# A minibinder against the dehydratase subunit HadB

The binder covers an exposed strand edge, neighbouring helices and nearby loops on its target, the (3R)-hydroxyacyl-ACP dehydratase subunit HadB from Roseovarius indicus.

Target sequence: MSHEPITWGPLRLEDFVRYAGASGDFNPLHYDRDHAQGAGMPDVIAQGMFSMGLLASSLETWFGTGRVSELSVRFRAPAFVGDSLVARVEEAGDGRVSVTLKRDDTEIVSGRAVIGAKRDG

Starting binder, 94 residues: MKDKAFSKLYGFEVDIPNAKDIEVTIKVDDKKNTLSYTINYIDEDDEKETIELKVTNFKGKLPDKPVVTVEGAALSDKEIKSITKRFKKVVDNL

Co-folded model of the target and the binder:
Amino acid sequence: MSHEPITWGPLRLEDFVRYAGASGDFNPLHYDRDHAQGAGMPDVIAQGMFSMGLLASSLETWFGTGRVSELSVRFRAPAFVGDSLVARVEEAGDGRVSVTLKRDDTEIVSGRAVIGAKRDG
Amino acid sequence: MKDKAFSKLYGFEVDIPNAKDIEVTIKVDDKKNTLSYTINYIDEDDEKETIELKVTNFKGKLPDKPVVTVEGAALSDKEIKSITKRFKKVVDNL
Repeated sequence: MSHEPITWGPLRLEDFVRYAGASGDFNPLHYDRDHAQGAGMPDVIAQGMFSMGLLASSLETWFGTGRVSELSVRFRAPAFVGDSLVARVEEAGDGRVSVTLKRDDTEIVSGRAVIGAKRDG
Repeated sequence: MKDKAFSKLYGFEVDIPNAKDIEVTIKVDDKKNTLSYTINYIDEDDEKETIELKVTNFKGKLPDKPVVTVEGAALSDKEIKSITKRFKKVVDNL
């Protein structure tokens, strides 16, 4: 089955707030802009875990809620306010997939996931 | 339900100063009834290290009273206690 790339963004500060609200968890990322800017950035950037969340959401769209049993990521580059990020997936067999989140040619997050069988219940 | 637990963990961070090649894995293991948050990294001495945070009573969803563990060979007892307290607080508020 073909899985079309998913575009996220352009990223806005409100997207970090909206993500936190959708998860129901008010971690420092969604209310502590000074924390993100304290790293010396000229503008608000997505924390790596926000970007991991975009990949997780993309996987649920492609494969269904509750089907992702494992997601492993490496953080390659920061994403900035204003970025448009494209999530892509490639199947590697046996329920394994490779996933990327890119701004143009720049890899922001790369990873792999395991898509589980439908729940036995 | 798995989705909800995954989403809330994306807001949890463990500070590892001077860590390189950080890889984060979030995994549900239905055979072991665990939800794990694993951090693999390279330390200042170029050694591979792992920190593993788990909810050990995760039966396809977060239980009402989560039981958590934190392990890491490079962590002191004080660090393990500190990370465990923070992780438990996050998990309890899910």

The binder's first strand pairs with the target's backbone at Ser69, Leu71 and Val73, while its first helix rests against target Met52, Gly53 and Ala56. All structures here are modelled and all binding effects predicted, not measured.

Each step makes substitutions in the parent sequence, meaning the best binder so far.

## The first helix and the paired strand

Step 1. Binder Tyr10 lies against target Met52, Gly53 and Ala56, while binder Glu23 hydrogen-bonds to target Ser72 and forms a salt bridge with target Arg74. How is binding affected by p.Tyr10Phe with p.Glu23His?

Prediction: Negatively, so the parent sequence stays. Phe10 keeps those neighbours and adds target Tyr19, Met49 and Leu71. His23 retains the hydrogen bond but loses the salt bridge, a plausible cost, though the two substitutions cannot be separated.

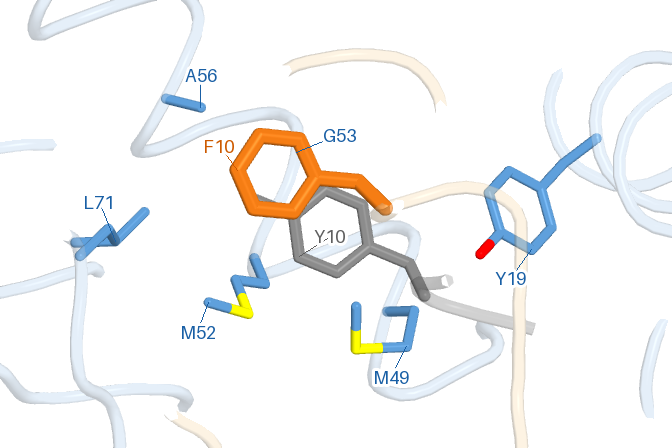
Binder p.Tyr10Phe near target Tyr19, Met52 and Leu71, with the old side chain gray, the new one orange and target residues blue. The close-ups each come from a single predicted structure, whose polar contacts are dashed; some don't hold up in repeat predictions, and the text doesn't count them.

Step 2. Binder Ile26 touches target Met52, and binder Gly60 grazes target Arg119. Should I expect p.Ile26Phe with p.Gly60Glu to leave binding intact, or change it?

Prediction: Change it, for the worse; neither is kept. Phe26 still pairs with the backbone of target Leu71 but leaves Met52, Glu60 finds no lasting partner, and the binder shifts. The ring may fit poorly where isoleucine sat.

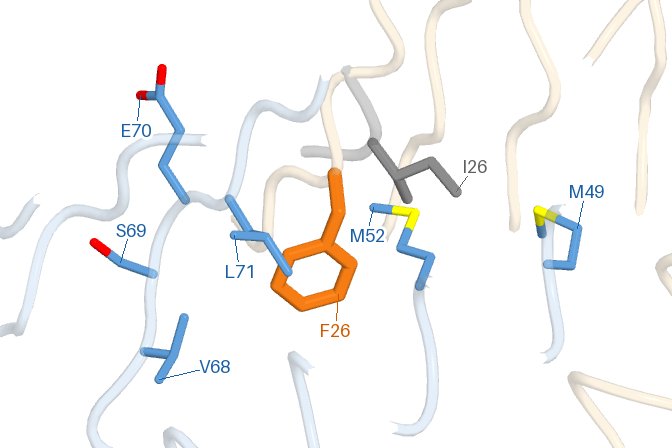
Binder p.Ile26Phe near target Met49, Met52 and Leu71.

Step 3. Binder Gly11 has no regular partner, and binder Lys27 rests against target Glu70. My budget covers only variants that improve binding, so does p.Gly11Asp with p.Lys27Glu qualify?

Prediction: It doesn't; binding is flat, and the parent sequence stays. Asp11 just brushes target Tyr19, Ala22 and Ser23. Glu27 remains against target Glu70 despite their like charges, suggesting that charge matters little there.

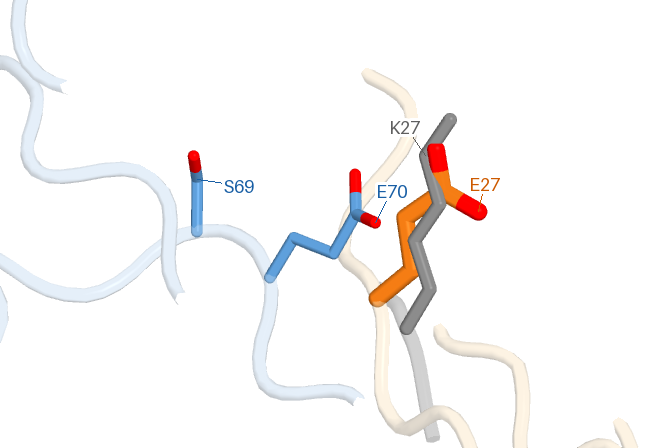
Binder p.Lys27Glu beside target Ser69 and Glu70.

Step 4. Binder Phe12 skims target Met49, and binder Val24 nestles among target Met49, Met52 and Phe75. Can you tell me whether p.Phe12Leu with p.Val24Leu damages the interface?

Prediction: Yes, binding likely suffers, and both are dropped. Leu12 makes only glancing contacts, and Leu24 keeps valine's partners. Binder Glu13 gains target Asp25, but binder Tyr10 loses target Met52 and binder Glu23 loses its bond to target Ser72. Extra bulk at position 24 may displace its neighbours.

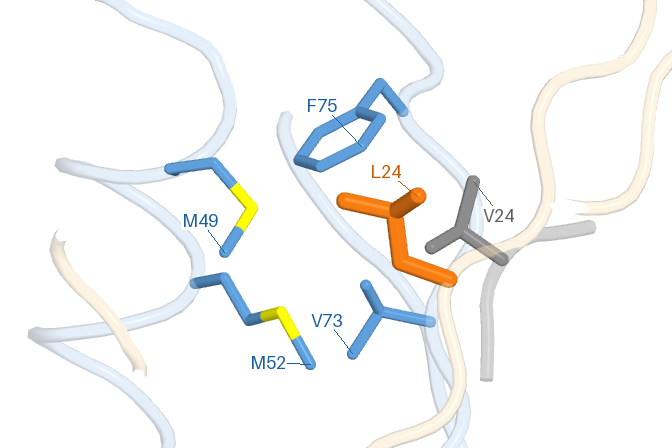
Binder p.Val24Leu among target Met49, Met52, Val73 and Phe75.

## The helix end and the loops

Step 5. Binder Gly11 has no side chain to offer, and binder Glu13 leans on target Met49. Could you help me understand how p.Gly11Leu with p.Glu13Lys affects recognition of the target?

Prediction: Recognition improves, and both enter the parent sequence. Leu11 settles against target Tyr19, Ala22 and Ser23, while Lys13 forms a salt bridge with target Asp25. Covering that helical patch and pairing opposite charges could each contribute.

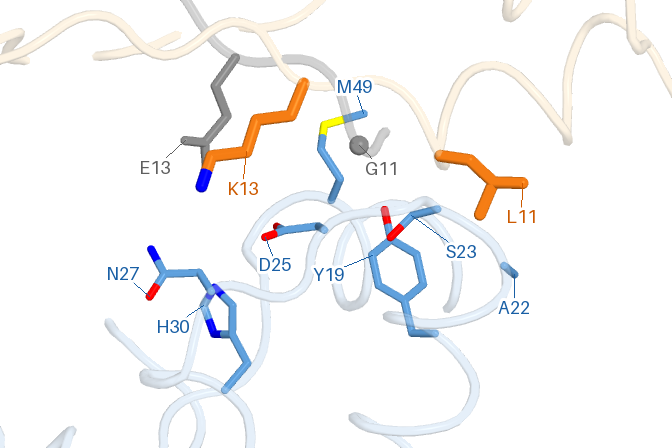
Binder p.Gly11Leu and p.Glu13Lys near target Tyr19, Ala22, Ser23 and Asp25.

Step 6. Binder Leu11 covers target Tyr19, Ala22 and Ser23, and binder Ile22 touches target Phe75. How is binding affected by p.Leu11Phe with p.Ile22Thr?

Prediction: It isn't, really, so neither is kept. Phe11 covers the same patch, and Thr22 stays against target Phe75, adding a hydrogen bond between their backbones. Either leucine or phenylalanine seems adequate at position 11.

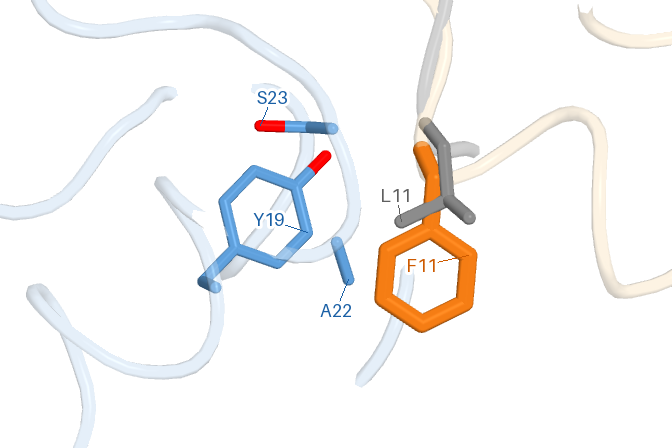
Binder p.Leu11Phe beside target Tyr19, Ala22 and Ser23.

Step 7. Binder Met1 makes a backbone hydrogen bond with target Asp120, and binder Lys27 touches target Glu70. Should I expect p.Met1His with p.Lys27Tyr to leave binding intact, or change it?

Prediction: Leave it intact; the parent sequence stands. His1 meets target Gly121 instead, and Tyr27 still lies against target Glu70. Swapping contacts between chain ends, which are often mobile, probably counts for little.

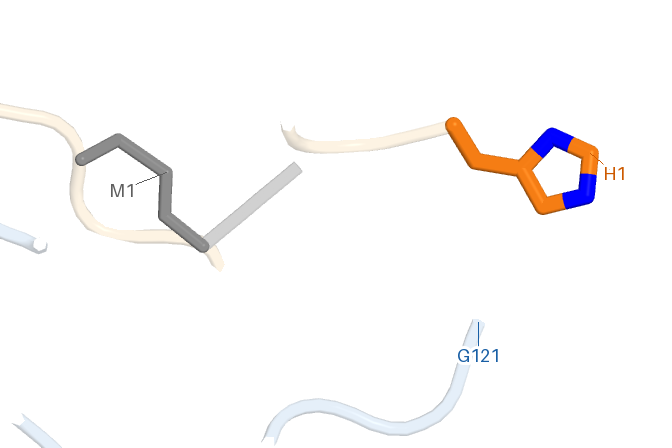
Binder p.Met1His near target Gly121, with the old binder laid onto the new pose.

Step 8. Binder Lys13 pairs with target Asp25, while binder Asp30 has no consistent contact. Would p.Lys13Arg with p.Asp30Glu damage the interface?

Prediction: No, binding likely holds, though neither is adopted. Arg13 lies against target Asp25 and preserves the salt bridge, while Glu30 only grazes target Arg119. Either positive side chain appears to serve.

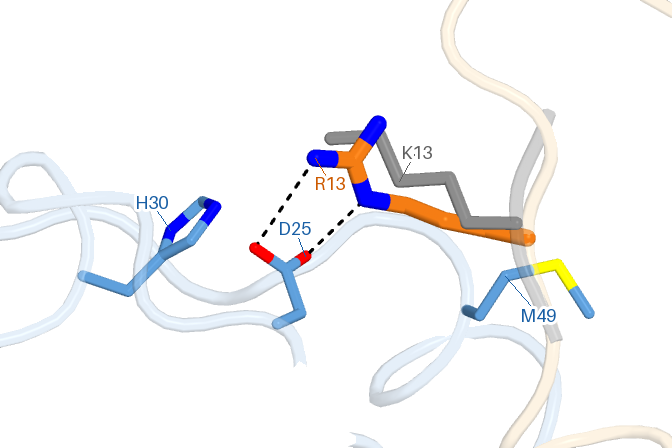
Binder p.Lys13Arg near target Asp25, His30 and Met49.

## The face of the first helix

Step 9. Binder Tyr10 now touches target Met52, Gly53, Ala56 and Leu71 and has a backbone hydrogen bond with target Tyr19; binder Leu11 covers target Tyr19, Ala22 and Ser23. What do p.Tyr10Ala and p.Leu11Lys together do to recognition?

Prediction: Recognition suffers, and both are dropped. Ala10 reaches only target Met52. Lys11 touches target Tyr19 and makes a backbone hydrogen bond with it, but leaves Ala22 and Ser23. Uncovering that patch may be the cost, though alanine's share is unknown.

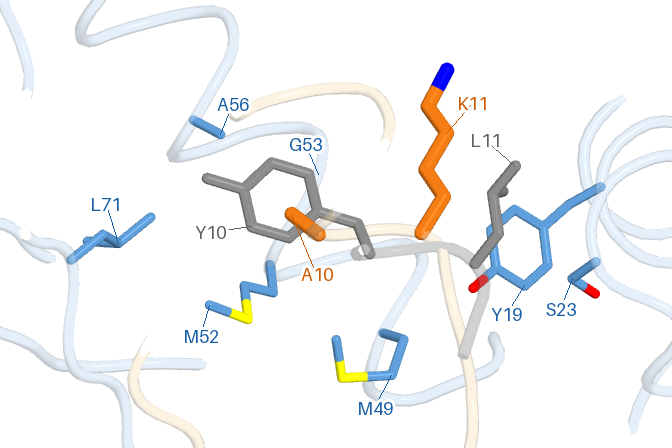
Binder p.Tyr10Ala and p.Leu11Lys near target Tyr19, Ser23 and Met52.

Step 10. Binder Ser7 lightly touches target Glu60. If I can pay only for improved binding, does p.Ser7Glu qualify?

Prediction: It doesn't; binding is flat, so serine stays. Glu7 makes no lasting contact, and losing so faint a touch apparently costs little.

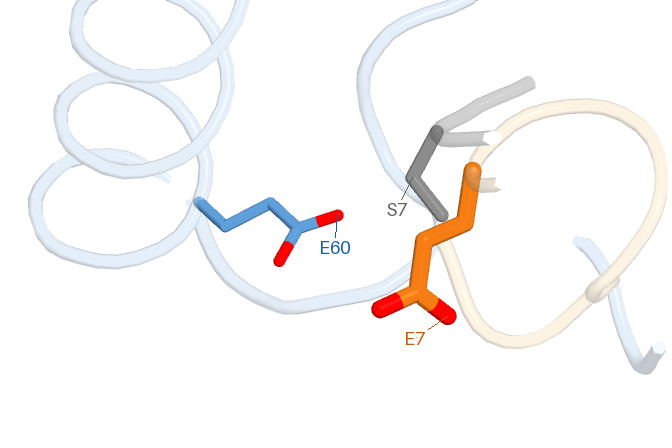
Binder p.Ser7Glu near target Glu60.

## The strand's side chains and the helix beside them

Step 11. Binder Leu11 spans target Tyr19, Ala22 and Ser23, while binder Glu23 bonds to target Ser72 and lies along its salt-bridge partner, target Arg74. How is binding affected by p.Leu11Met with p.Glu23Asp?

Prediction: Negatively, so neither is kept. Met11 touches only target Tyr19. The shorter Asp23 keeps both polar interactions but no longer lies along target Arg74. Reduced packing at either site could explain the decline.

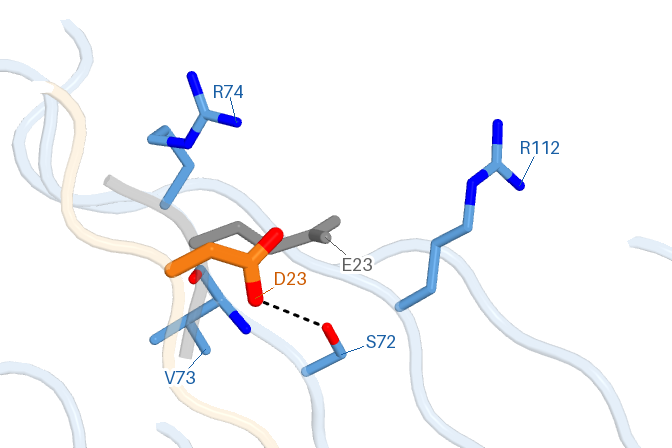
Binder p.Glu23Asp near target Ser72, Arg74 and Arg112.

Step 12. Binder Val24 sits among target Met49, Met52 and Phe75, while binder Thr25 touches target Glu70 and hydrogen-bonds to target Ser72. Should I expect p.Val24Trp with p.Thr25Ser to preserve binding, or change it?

Prediction: Change it, for the worse; the parent sequence stays. Trp24 adds packing against target Val73, but binder Tyr10 trades its packing against target Met52 and Leu71 for Tyr19. Ser25 merely touches target Ser72, without the hydrogen bond. Crowding at position 24 and the lost threonine contacts are both plausible causes.

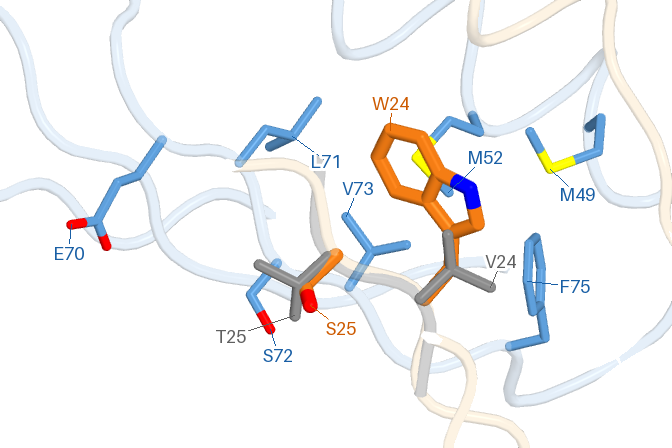
Binder p.Val24Trp and p.Thr25Ser near target Met52, Glu70, Ser72 and Phe75.

Step 13. Binder Glu23 engages target Ser72 and Arg74, and binder Lys27 touches target Glu70. On a budget reserved for improved binding, does p.Glu23Ile with p.Lys27Leu qualify?

Prediction: It doesn't; binding drops sharply, and both are discarded. The variant cannot be placed reliably on the target, so its contacts are unknown. Isoleucine's side chain can form neither of glutamate's polar interactions, making it the likelier cause, given the tolerance seen at position 27.

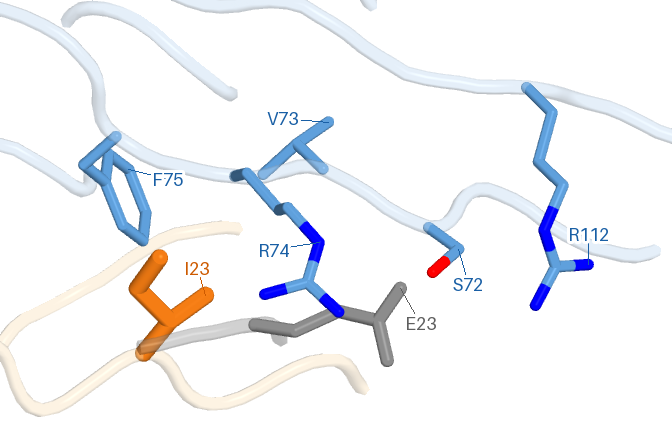
Binder p.Glu23Ile near target Ser72 and Arg74, with the variant laid onto the earlier design's pose.

Step 14. Binder Tyr10 contacts target Tyr19, Met52, Gly53, Ala56 and Leu71, and binder Phe12 brushes target Met49. Can you tell me whether p.Tyr10Trp with p.Phe12Arg damages the interface?

Prediction: Yes, binding likely suffers, so neither is kept. Arg12 gains a salt bridge with target Asp25, but the binder shifts and Trp10 has no stable partner. Binder Phe6 loses target Val68 and Glu70, and binder Leu11 loses target Tyr19. Tryptophan's bulk or arginine's pull could drive the movement.

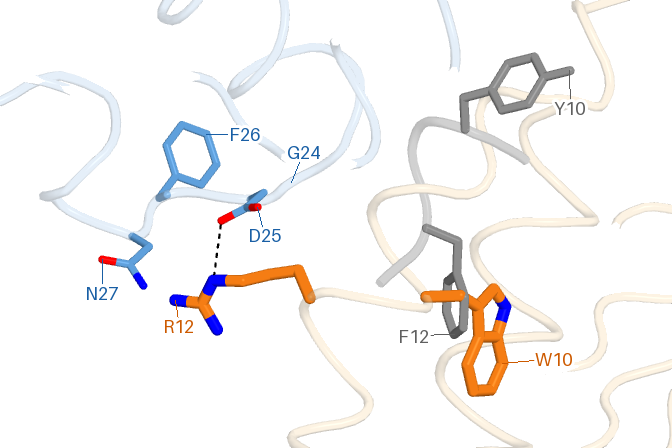
Binder p.Tyr10Trp and p.Phe12Arg near target Gly24, Asp25, Phe26 and Asn27, with the old binder laid onto the new pose.

Step 15. Binder Lys27 rests against target Glu70. I wonder how p.Lys27His affects recognition?

Prediction: Recognition looks essentially the same, and lysine stays. His27 keeps the contact and adds a hydrogen bond to target Glu70, which perhaps only replaces one with water.

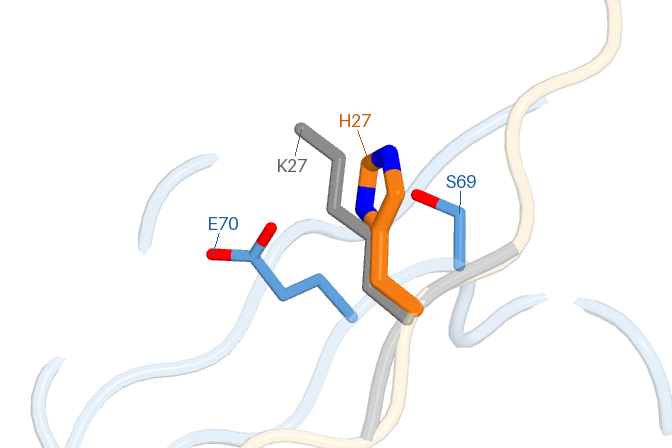
Binder p.Lys27His beside target Ser69 and Glu70.

## The amino terminus and the first helix

Step 16. Binder Met1 has a backbone hydrogen bond with target Asp120. How is binding affected by p.Met1Ser?

Prediction: Positively, and serine joins the parent sequence. Ser1 has no persistent partner on the target, so the contacts do not explain the gain.

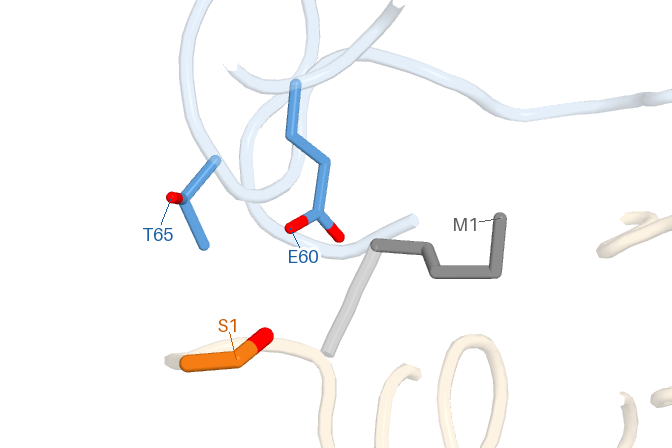
Binder p.Met1Ser with target Glu60 and Thr65, the old binder laid onto the new pose.

Step 17. Binder Lys2 lies against target Arg119, bringing two positive charges close. Should I expect p.Lys2Gln to leave binding intact, or change it?

Prediction: Leave it intact, so lysine remains. Gln2 only skims target Gly121. Relief from repulsion may be offset by the lost packing.

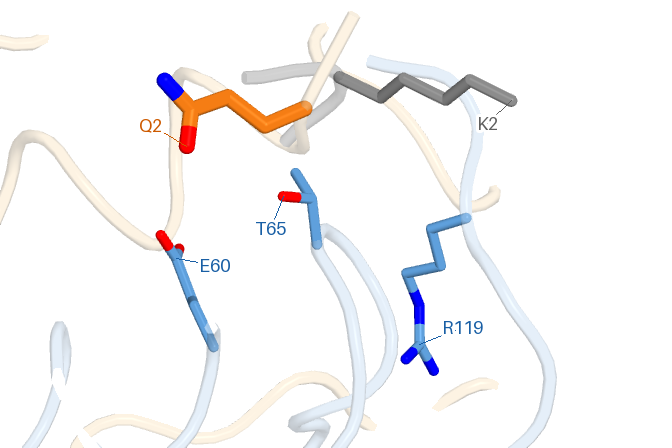
Binder p.Lys2Gln with target Glu60, Thr65 and Arg119.

Step 18. Binder Ala5 has no regular contact, while binder Tyr10 lies against target Met52, Gly53, Ala56 and Leu71. With funds only for improved binding, does p.Ala5Ile with p.Tyr10Ser qualify?

Prediction: It qualifies; binding goes up, and both are kept. Ile5 grazes target Glu60 and Arg119, and Ser10 retains only the backbone hydrogen bond with target Tyr19. However, binder Lys4 now touches target Glu60 and Thr65, and binder Ser7 hydrogen-bonds to target Glu60. The helix may seat better at its amino end, through either substitution or both.

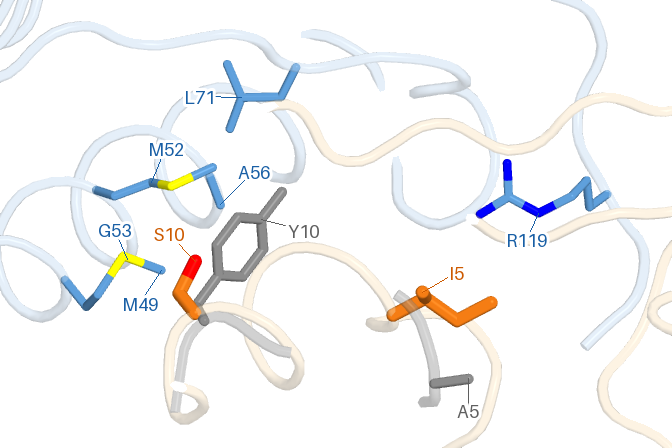
Binder p.Tyr10Ser and p.Ala5Ile with target Met52, Ala56, Leu71 and Arg119.

## The whole interface

The best design comes from step 18 and carries p.Met1Ser, p.Ala5Ile, p.Tyr10Ser, p.Gly11Leu and p.Glu13Lys. It is predicted to be far better than the start, with a confidently modelled interface.

Final binder: SKDKIFSKLSLFKVDIPNAKDIEVTIKVDDKKNTLSYTINYIDEDDEKETIELKVTNFKGKLPDKPVVTVEGAALSDKEIKSITKRFKKVVDNL

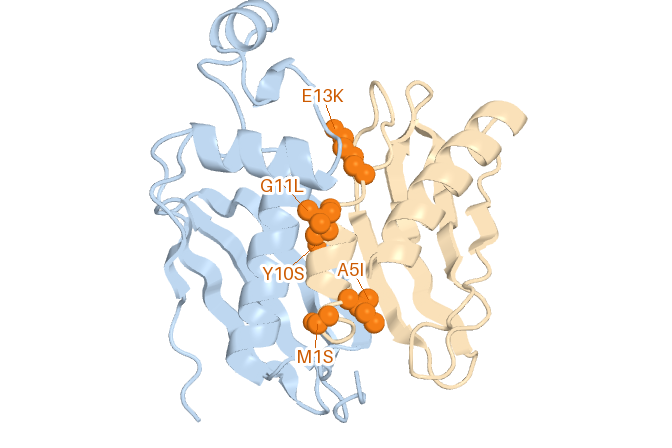
The final complex, with the target pale blue, the binder pale orange and side chains that differ from the start as orange spheres.

The predictions favor a binder strand whose positions 24, 26 and 28 pair with the backbone of target Val73, Leu71 and Ser69. Compact, branched side chains, binder Val24 and Ile26, suit the hydrophobic surface around target Met52. On the strand's other face, binder Glu23 and Thr25 suit target Arg74 and Ser72, while position 27 accepts several side chains.

Off the strand, they favor leucine or phenylalanine at binder position 11 to cover target Tyr19, Ala22 and Ser23, and lysine or arginine at 13 for target Asp25. In the best model, binder Phe6 lies along target Val68 to Leu71, and binder Asp3, Lys4 and Ser7 engage the region of target Glu60 and Thr65. Serine is favored at binder position 1 and, alongside Ile5, at 10.

The changes to avoid all come from paired substitutions, so each is an inference: larger side chains at binder positions 24 and 26, tryptophan at 10 with arginine at 12, lysine or methionine in place of Leu11, and replacing Glu23, especially with a nonpolar residue.